# A minibinder against the helical face of a LuxR-type protein

A single target leucine lay where two binder helices converged, flanked by other leucines and a tyrosine, with charged residues farther out. The target was an HTH luxR-type domain-containing protein from Bacillota, and the binder was a 93-residue minibinder.

Target sequence: MRTTLMQSLTYLIDFDSASFYLAGSGNQKLSAPILYHLDPAFGEKYLSVYDELDYSEGLMFTGRSMTYRESDIMSDQDRQATPYYQIFYRAYHLHYSLHLSITYENHFLGILSLFRQSGRPDFTQRDLETLGLLTNHLEARLTQDRQKQVQATDKLTVTAATQKFQLTNRQQLILQKLLAGLDNATICEQLYITNNTLKKHILNIYRKLQINSRIQLFTMIEN

Starting binder: SRPFTQQEFLAFLARMSERFPLVFTEDFQETLRIFFGDESGEHDSNLTSEEYAIFFRLMLERFMEVNADDPELLAQLEELMEAFEEFVERFEQ

This is the structural model for those sequences.
């Protein structure tokens, strides 16, 4: 999706190269760079130093989606003196850039950046507004893609969860009844145990699965 | 009046692709699929009808600008823009 999006943006906005990062696994982290007409080394270098060198990093993590030009943050004179400009703009013959950071319900999802080569004019207000129109589309698509990936990679079968977390046969049987939606009284009747005994089994199952709620069971394990 | 749906817009594009072959190249059709989705439902655009109209106008305007030296293509682009404005007007009654 991201590679074809950046290629197709050339039909809407005039730019030379682009980058598109996703949110990483952690607070205020970036990952998974895809580059358009930029050396892959750009992405690796940026990931290693952005939290130290990118003076505009905070704009990605405001809790809102934003569209902005690099030139609106710092004067050309001041920005050309920074290590960030030297390493990521001058060294790659870039000067002006236009960014869309994407956040949904206070969760940062990713950032799309468009670049122009040195000597070309800055992005216009119309360019900024055009890119900003993608905000709702990308919020929805990136949210949807993240949810599908979490569901596809994290859900286990009951058998796989039993093996991975070393559940006993008794614990597996109780887990199956919990996933079937049976209440505790019904489980106790079927297994000929007391409510206190069942509660102890459930707590031990949760400890082994490293969870603390029944909702987390249904998120983690396939029914 | 009501906004047009994604399905109605995609049907319009399908009709225009037969009328304006110089405009609807493989690259242009791929761009349309990325921004507006396709009939397979594999890619949901999640755009409003207002956003469809804005994006489509911007694409045509930029395509006219880039191809200003091609009068045959420019004529088809102008006719497509007129057809699109008529499409939009049908839903504003």
């Amino acid at each position: 999706m991201r590679t074809t999006l950046m290629q197709s943006l050339t039909y809407l906005i005039d730019f030379d190269s682009a980058s598109f990062y996703l949110a990483g696994s952690g607070n205020q982290k970036l990952s998974a760079p895809i580059l358009y007409h930029l050396d892959p080394a750009f992405g690796e270098k940026y990931l290693s130093v952005y939290d130290e060198l990118d003076y505009s990093e905070g704009l990605m993590f405001t809790g809102r989606s934003m569209t902005y030009r690099e030139s609106d943050i710092m004067s050309d004179q001041d920005r050309q003196a920074t290590p960030y400009y030297q390493i990521f703009y001058r060294a790659y013959h870039l000067h002006y850039s236009l960014h869309l950071s994407i956040t949904y319900e206070n969760h940062f999802l990713g950032i799309l950046s468009l670049f122009r080569q040195s000597g070309r004019p800055d992005f216009t207000q119309r360019d900024l507004e055009t890119l900003g129109l993608l905000t709702n589309h990308l919020e929805a698509r990136l949210t949807q893609d993240r949810q599908k990936q979490v569901q596809a990679t994290d859900k286990l079968t009951v058998t796989a969860a039993t093996q991975k977390f070393q559940l006993t046969n008794r614990q597996q049987l109780i887990l199956q009844k919990l996933l079937a939606g049976l209440d505790n009284a019904t489980i106790c009747e079927q297994l000929y145990i007391t409510n206190n005994t069942l509660k102890k089994h459930i707590l031990n199952i949760y400890r082994k699965l490293q969870i603390n709620s029944r909702i987390q069971l249904f998120t983690m394990i396939e029914n | 009046s009501r906004p047009f749906t994604q399905q109605e817009f995609l049907a319009f594009l399908a009709r225009m692709s037969e009328r304006f072959p110089l405009v609807f190249t493989e690259d242009f059709q791929e761009t349309l699929r990325i921004f507006f989705g396709d009939e397979s439902g594999e890619h949901d655009s999640n755009l409003t009808s207002e956003e469809y109209a804005i994006f489509f106008r911007l694409m045509l305007e930029r395509f006219m600008e880039v191809n200003a030296d091609d009068p045959e293509l420019l004529a088809q682009l102008e006719e497509l823009m007129e057809a699109f404005e008529e499409f939009v007007e049908r839903f504003e009654q």

That central leucine was target L12. Binder helix 2 lay along target T4 to L12, while helix 3 reached from target Y11 and D14 across to R126, T130, L133 and L134. Every structure and outcome here reflected a computational prediction of the interface, not a laboratory measurement. Each mutant was made from the best design so far and compared with it.

## The leucine patch and its borders

The swap L58F put an aromatic ring in place of a helix 3 leucine that rested on target T130. Predicted affinity fell. The mutant could not be placed reliably on the target, so no contacts explained the loss.

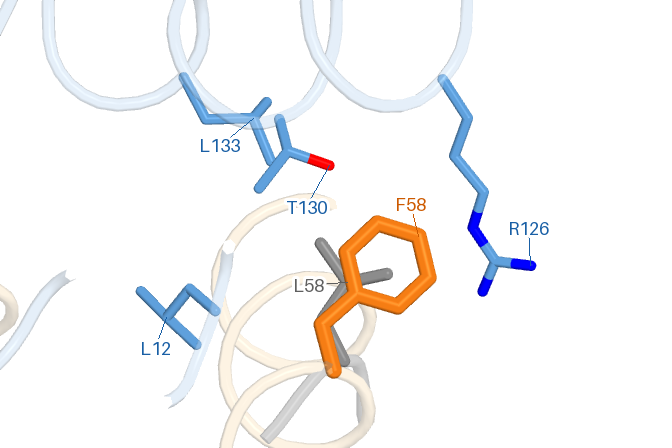
Binder swap L58F, with the old side chain gray, the new one orange, and target L12, R126, T130 and L133 blue. Only one of the repeated predictions is pictured each time, with dashes for its possible hydrogen bonds; the text counts only contacts that most of the models share.

Binder F35, on helix 2, covered target L5, S8, L9, L12 and L134, and F35N exchanged it for a small amide. The mutant was a poorer predicted binder, with no dependable pose. Asparagine was probably too polar and too short for this leucine patch.

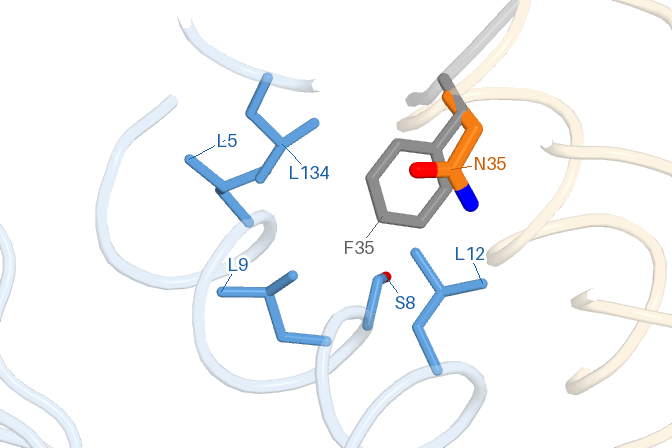
F35N laid onto the earlier design's pose, with target L5, S8, L9, L12 and L134.

R62M replaced a helix 3 arginine that lay against target Y11, L12 and D14, hydrogen-bonded to the T10 backbone and formed a salt bridge with D14. Computed binding went down, and the pose was uncertain. Methionine could mimic arginine's nonpolar stem but not its charged tip, a likely reason for the loss.

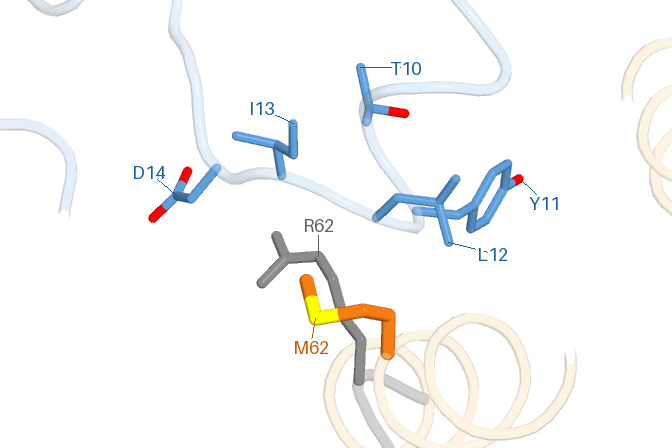
R62M beside target T10, Y11, L12, I13 and D14.

F35S put serine at the leucine patch, while H43D changed a binder loop histidine that grazed target R141. The pair was predicted to be harmful, and no clear pose emerged. Losing the phenyl ring was a plausible cause, although the two swaps could not be separated.

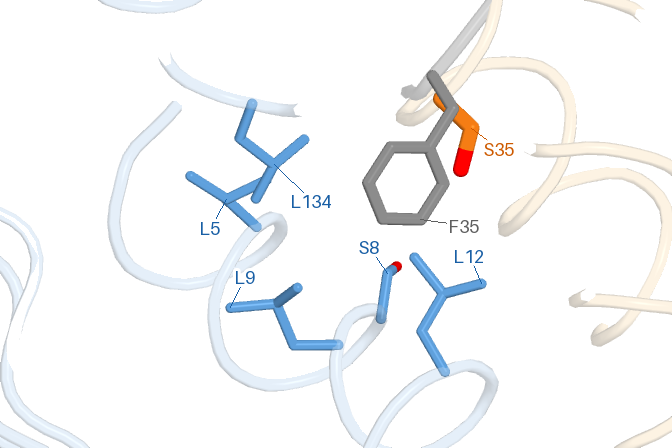
F35S laid onto the earlier design's pose, among target L5, S8, L9, L12 and L134.

F35V placed valine at the same patch, together with I54F at a helix 3 residue that brushed target L133. Predicted affinity decreased, and the binder's placement was unresolved. Valine, though nonpolar, may have lacked reach, but I54F could also have contributed.

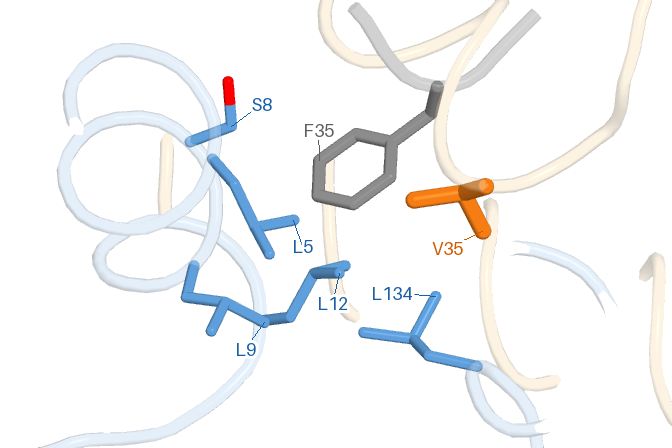
F35V with target L5, S8, L9, L12 and L134.

L58V shortened the binder side chain resting on target T130. Computed binding stayed about level, and the swap was not kept. Valine only skimmed target Y11, L12, R126 and T130, suggesting that close packing here mattered little.

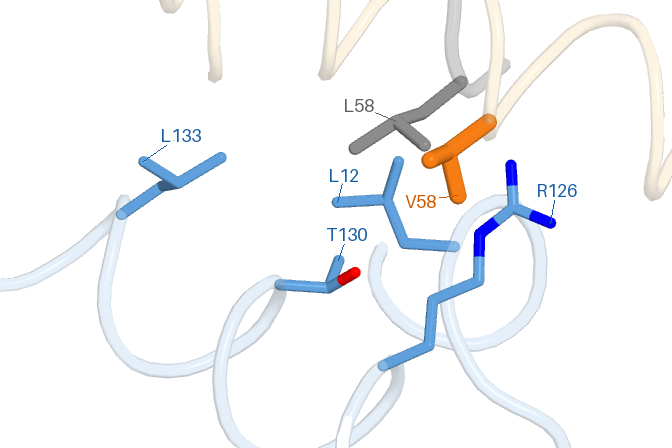
L58V near target L12, R126, T130 and L133.

L58Q offered target T130 a polar glutamine in place of the same leucine. It was predicted to be harmless but was not carried forward. With the pose in doubt, the apparent tolerance for polarity had no structural explanation.

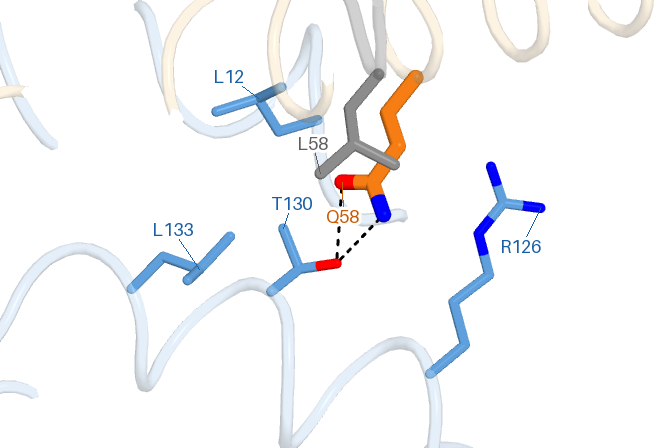
L58Q alongside target L12, R126, T130 and L133.

F35M traded the ring on the leucine patch for a long, flexible, nonpolar chain. Predicted affinity was essentially unchanged, and F35 stayed. The pose shifted, however: binder M35 met target S8 and Y11, and binder I34, L47 and E50 gained contacts with target Y11, T4 and H137, respectively. The salt bridge from binder E61 to target R126 disappeared. The new contacts may have offset the losses, so a level outcome did not imply an equivalent interface.

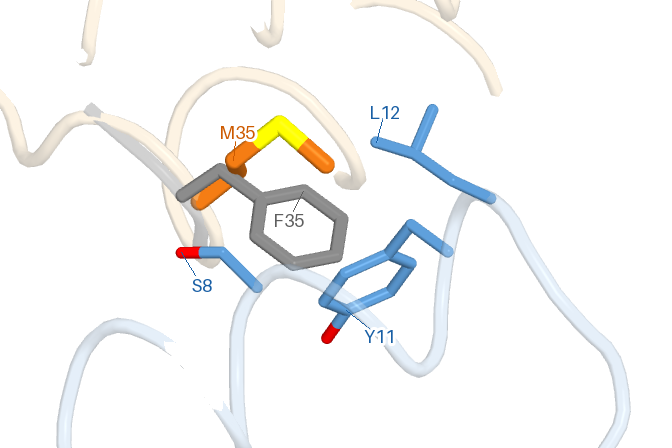
F35M with the old binder laid onto the new pose, showing target S8, Y11 and L12.

F35D brought a negative charge to the leucine patch, and L47K a positive one to a binder loop position that leaned on target H137. The result was a poorer predicted binder without a trustworthy pose. Burying a carboxylate among leucines was probably costly, though the effect of L47K was not isolated.

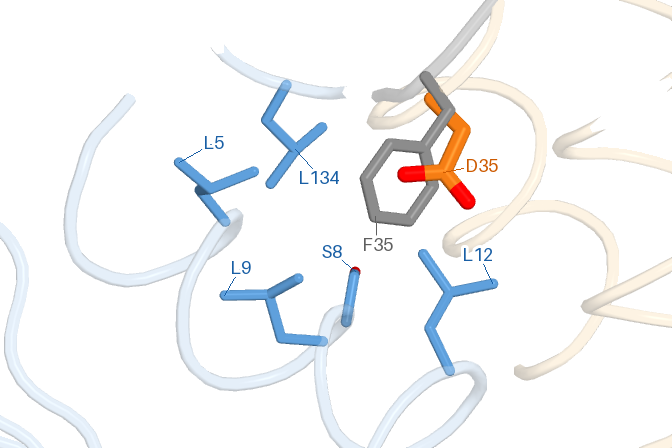
F35D laid onto the earlier design's pose, facing target L5, S8, L9, L12 and L134.

## The binder loop beside target R141

H43I replaced the loop histidine that lightly touched target R141. Computed binding held steady, so the starting binder remained the best design so far. Isoleucine settled more fully against R141, but this peripheral contact apparently added little.

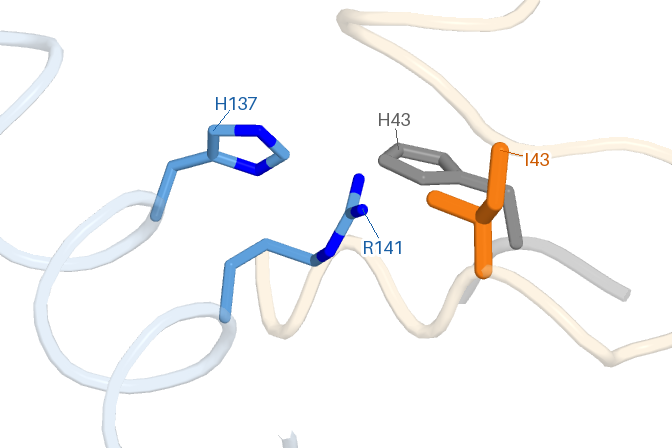
H43I next to target H137 and R141.

## Around target L12, L133 and L134

Binder F55, on helix 3, sat against target L12, L133 and L134, and F55L made it smaller while keeping it nonpolar. Predicted affinity rose sharply, and this mutant became the best design so far. Leucine touched the same target residues, while target R141 gained a backbone hydrogen bond with binder I34 and closer packing with binder H43. The smaller side chain may have let the whole binder seat itself better.

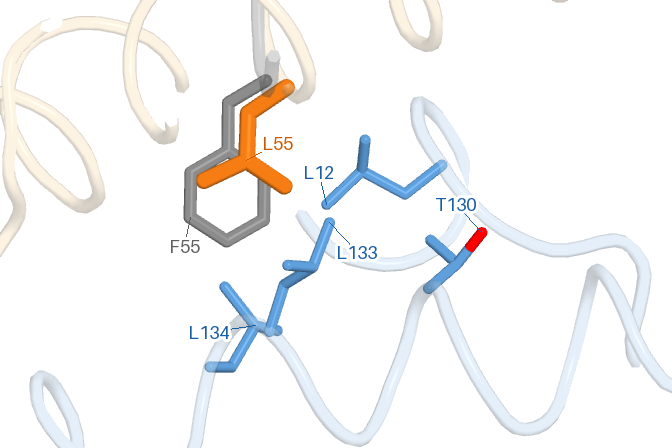
F55L among target L12, T130, L133 and L134.

L55M changed that new leucine on target L12, L133 and L134, while E61A removed the binder glutamate paired with target R126. Computed binding went down steeply. Methionine kept the same neighbours, but alanine made no lasting contact. Binder E51 gained packing on target L133, whereas binder I34 lost its hydrogen bond to target R141, and binder N46 and I54 lost their packing on target A140 and L133. The missing salt bridge, altered seating or both could have been responsible.

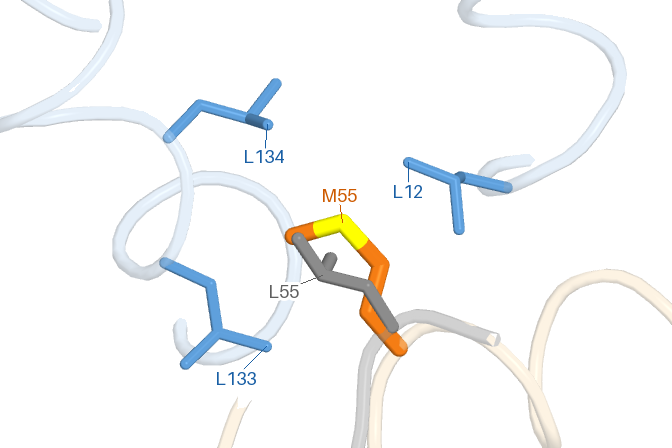
L55M against target L12, L133 and L134.

F35L substituted leucine for the ring spanning target L5, S8, L9, L12 and L134. Predicted affinity fell. Leucine reached only L12 and L134, and the binder also lost the I34 hydrogen bond to target R141 and the packing of N46 and L55 on target A140 and L134. New contacts from binder E51 and R62 to target L133 and T10 apparently could not make up for the reduced coverage.

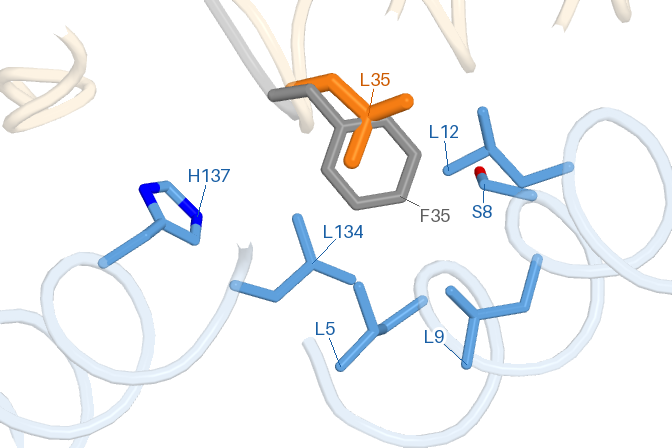
F35L with target L5, S8, L9, L12, L134 and H137.

## The rim from target R126 to D14

L58Y put tyrosine where the binder's leucine met target T130. The swap was predicted to be harmless and was not retained. Tyrosine lay against both R126 and T130. Because this ring was tolerated, bulk alone seemed unlikely to explain the L58F result, although that mutant had lacked F55L.

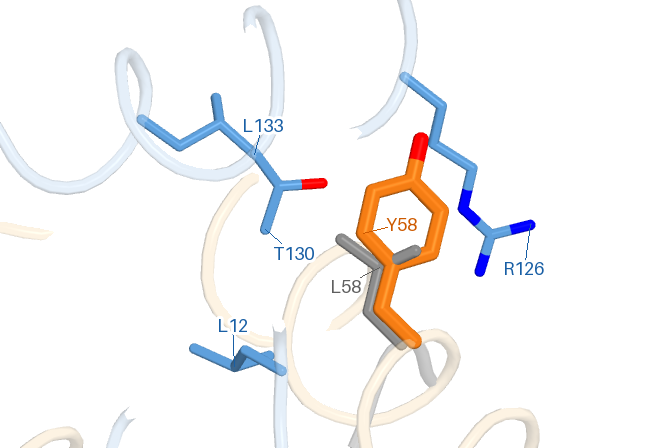
L58Y near target L12, R126, T130 and L133.

T31W enlarged a helix 2 threonine that hydrogen-bonded to target S8 and touched Y11. It came with R62K, at the arginine that engaged target T10 through D14. The mutant was a far poorer predicted binder and had no reliable pose. Tryptophan may have crowded the interface, and lysine, despite its charge, may have missed arginine's hydrogen-bond geometry, but neither swap was tested alone.

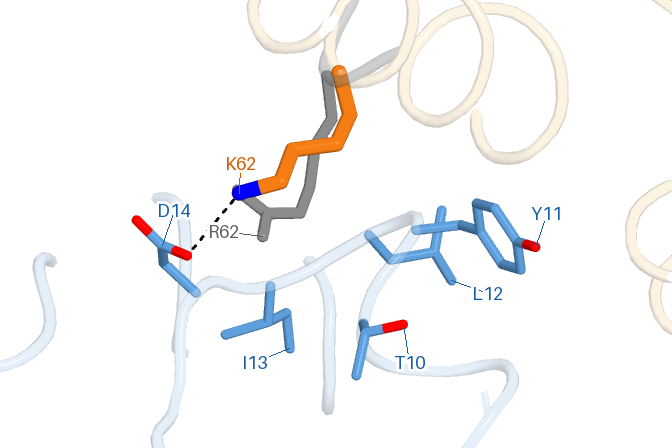
R62K beside target T10, Y11, L12, I13 and D14.

R62L changed only that arginine, the partner of target D14 and the T10 backbone. Predicted affinity decreased greatly. Leucine still touched target Y11, L12 and I13 but made neither polar interaction. Farther away, binder I34 lost its packing on target L5 and its hydrogen bond to R141, and binder H43 no longer pressed on R141. Together with R62M, this suggested that the arginine's tip anchored the pose.

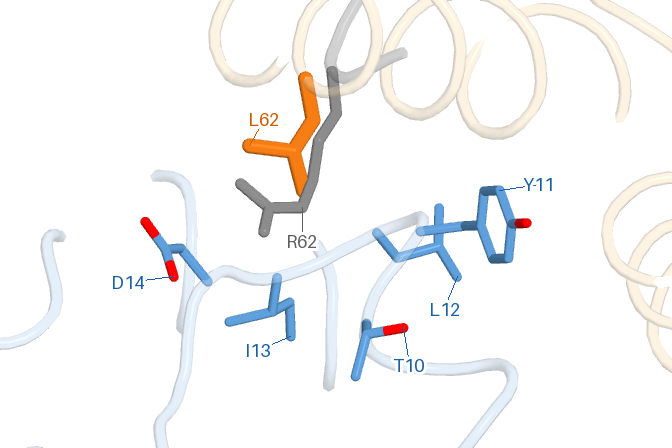
R62L facing target T10, Y11, L12, I13 and D14.

## Along the target's first helix

I34F enlarged a helix 2 residue that touched target T4 and L5 and made backbone hydrogen bonds to H137 and R141. Alongside it, F63L trimmed a helix 3 residue lying on target Y11. Predicted affinity increased, and both swaps entered the best design so far. Binder F34 spread over target M1, T4, L5 and R141, keeping the backbone bond to R141 but not H137, while L63 stayed on Y11. Binder F28 gained a backbone hydrogen bond to target Y11, and binder F35 lost contact with target L9. The broader reach of F34 offered a plausible explanation, but the credit belonged to the pair.

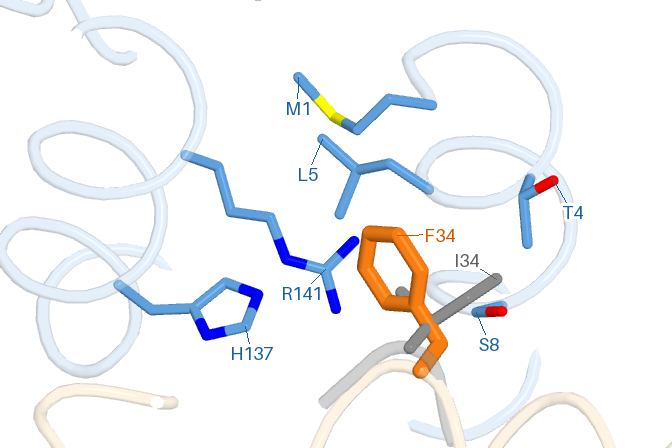
I34F among target M1, T4, L5, S8, H137 and R141.

L63R placed arginine at the binder position on target Y11, and P71E changed a helix 4 proline with no persistent target contact. Computed binding hardly moved, and neither swap was kept. Binder R63 still lay on Y11, probably through its nonpolar stem, while E71 found no steady partner.

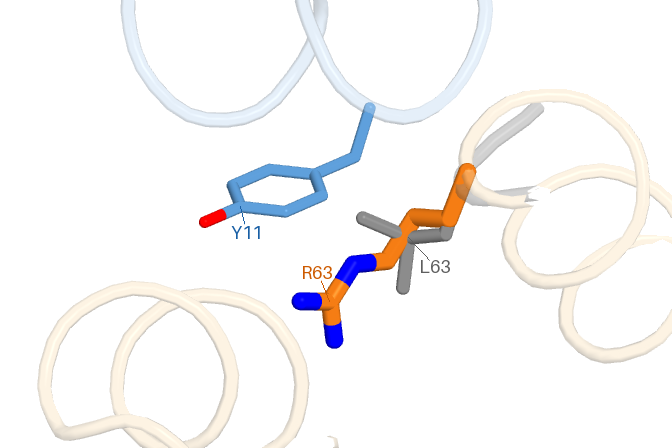
L63R against target Y11.

## The interface as a whole

The best design overall carried I34F, F55L and F63L, and was a far better predicted binder than the start, with a confidently modelled interface.

Final binder: SRPFTQQEFLAFLARMSERFPLVFTEDFQETLRFFFGDESGEHDSNLTSEEYAILFRLMLERLMEVNADDPELLAQLEELMEAFEEFVERFEQ

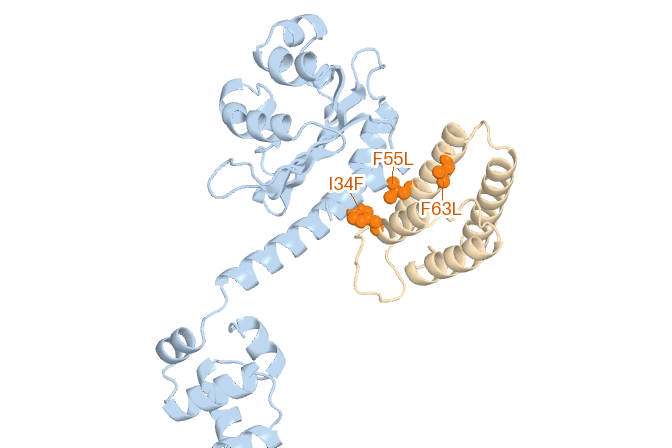
The final complex, with the target pale blue, the binder pale orange, and side chains that differ from the start as orange spheres.

The predictions favored a fitted nonpolar core with polar anchors at its edges. At binder position 35, phenylalanine covered the target's leucine patch. Methionine matched it only with a shifted pose, and mutants carrying leucine, valine or small polar residues there fared worse. At position 55, leucine was strongly preferred to phenylalanine against target L12 and L134. Position 62 called for arginine to engage target D14 and the T10 backbone, and every mutant that replaced it lost predicted affinity.

Around that core, the predictions favored binder F34 together with L63. They also supported keeping the small, hydrogen-bonding T31 at target S8 and the acidic E61 at target R126, although both were changed only in double mutants. Binder positions 43, 58 and 63 were more permissive, apart from phenylalanine at 58 and the unresolved effect of aspartate at 43. The main things to avoid were uncovering the leucine patch, returning a bulky ring to position 55 and giving up the arginine at 62.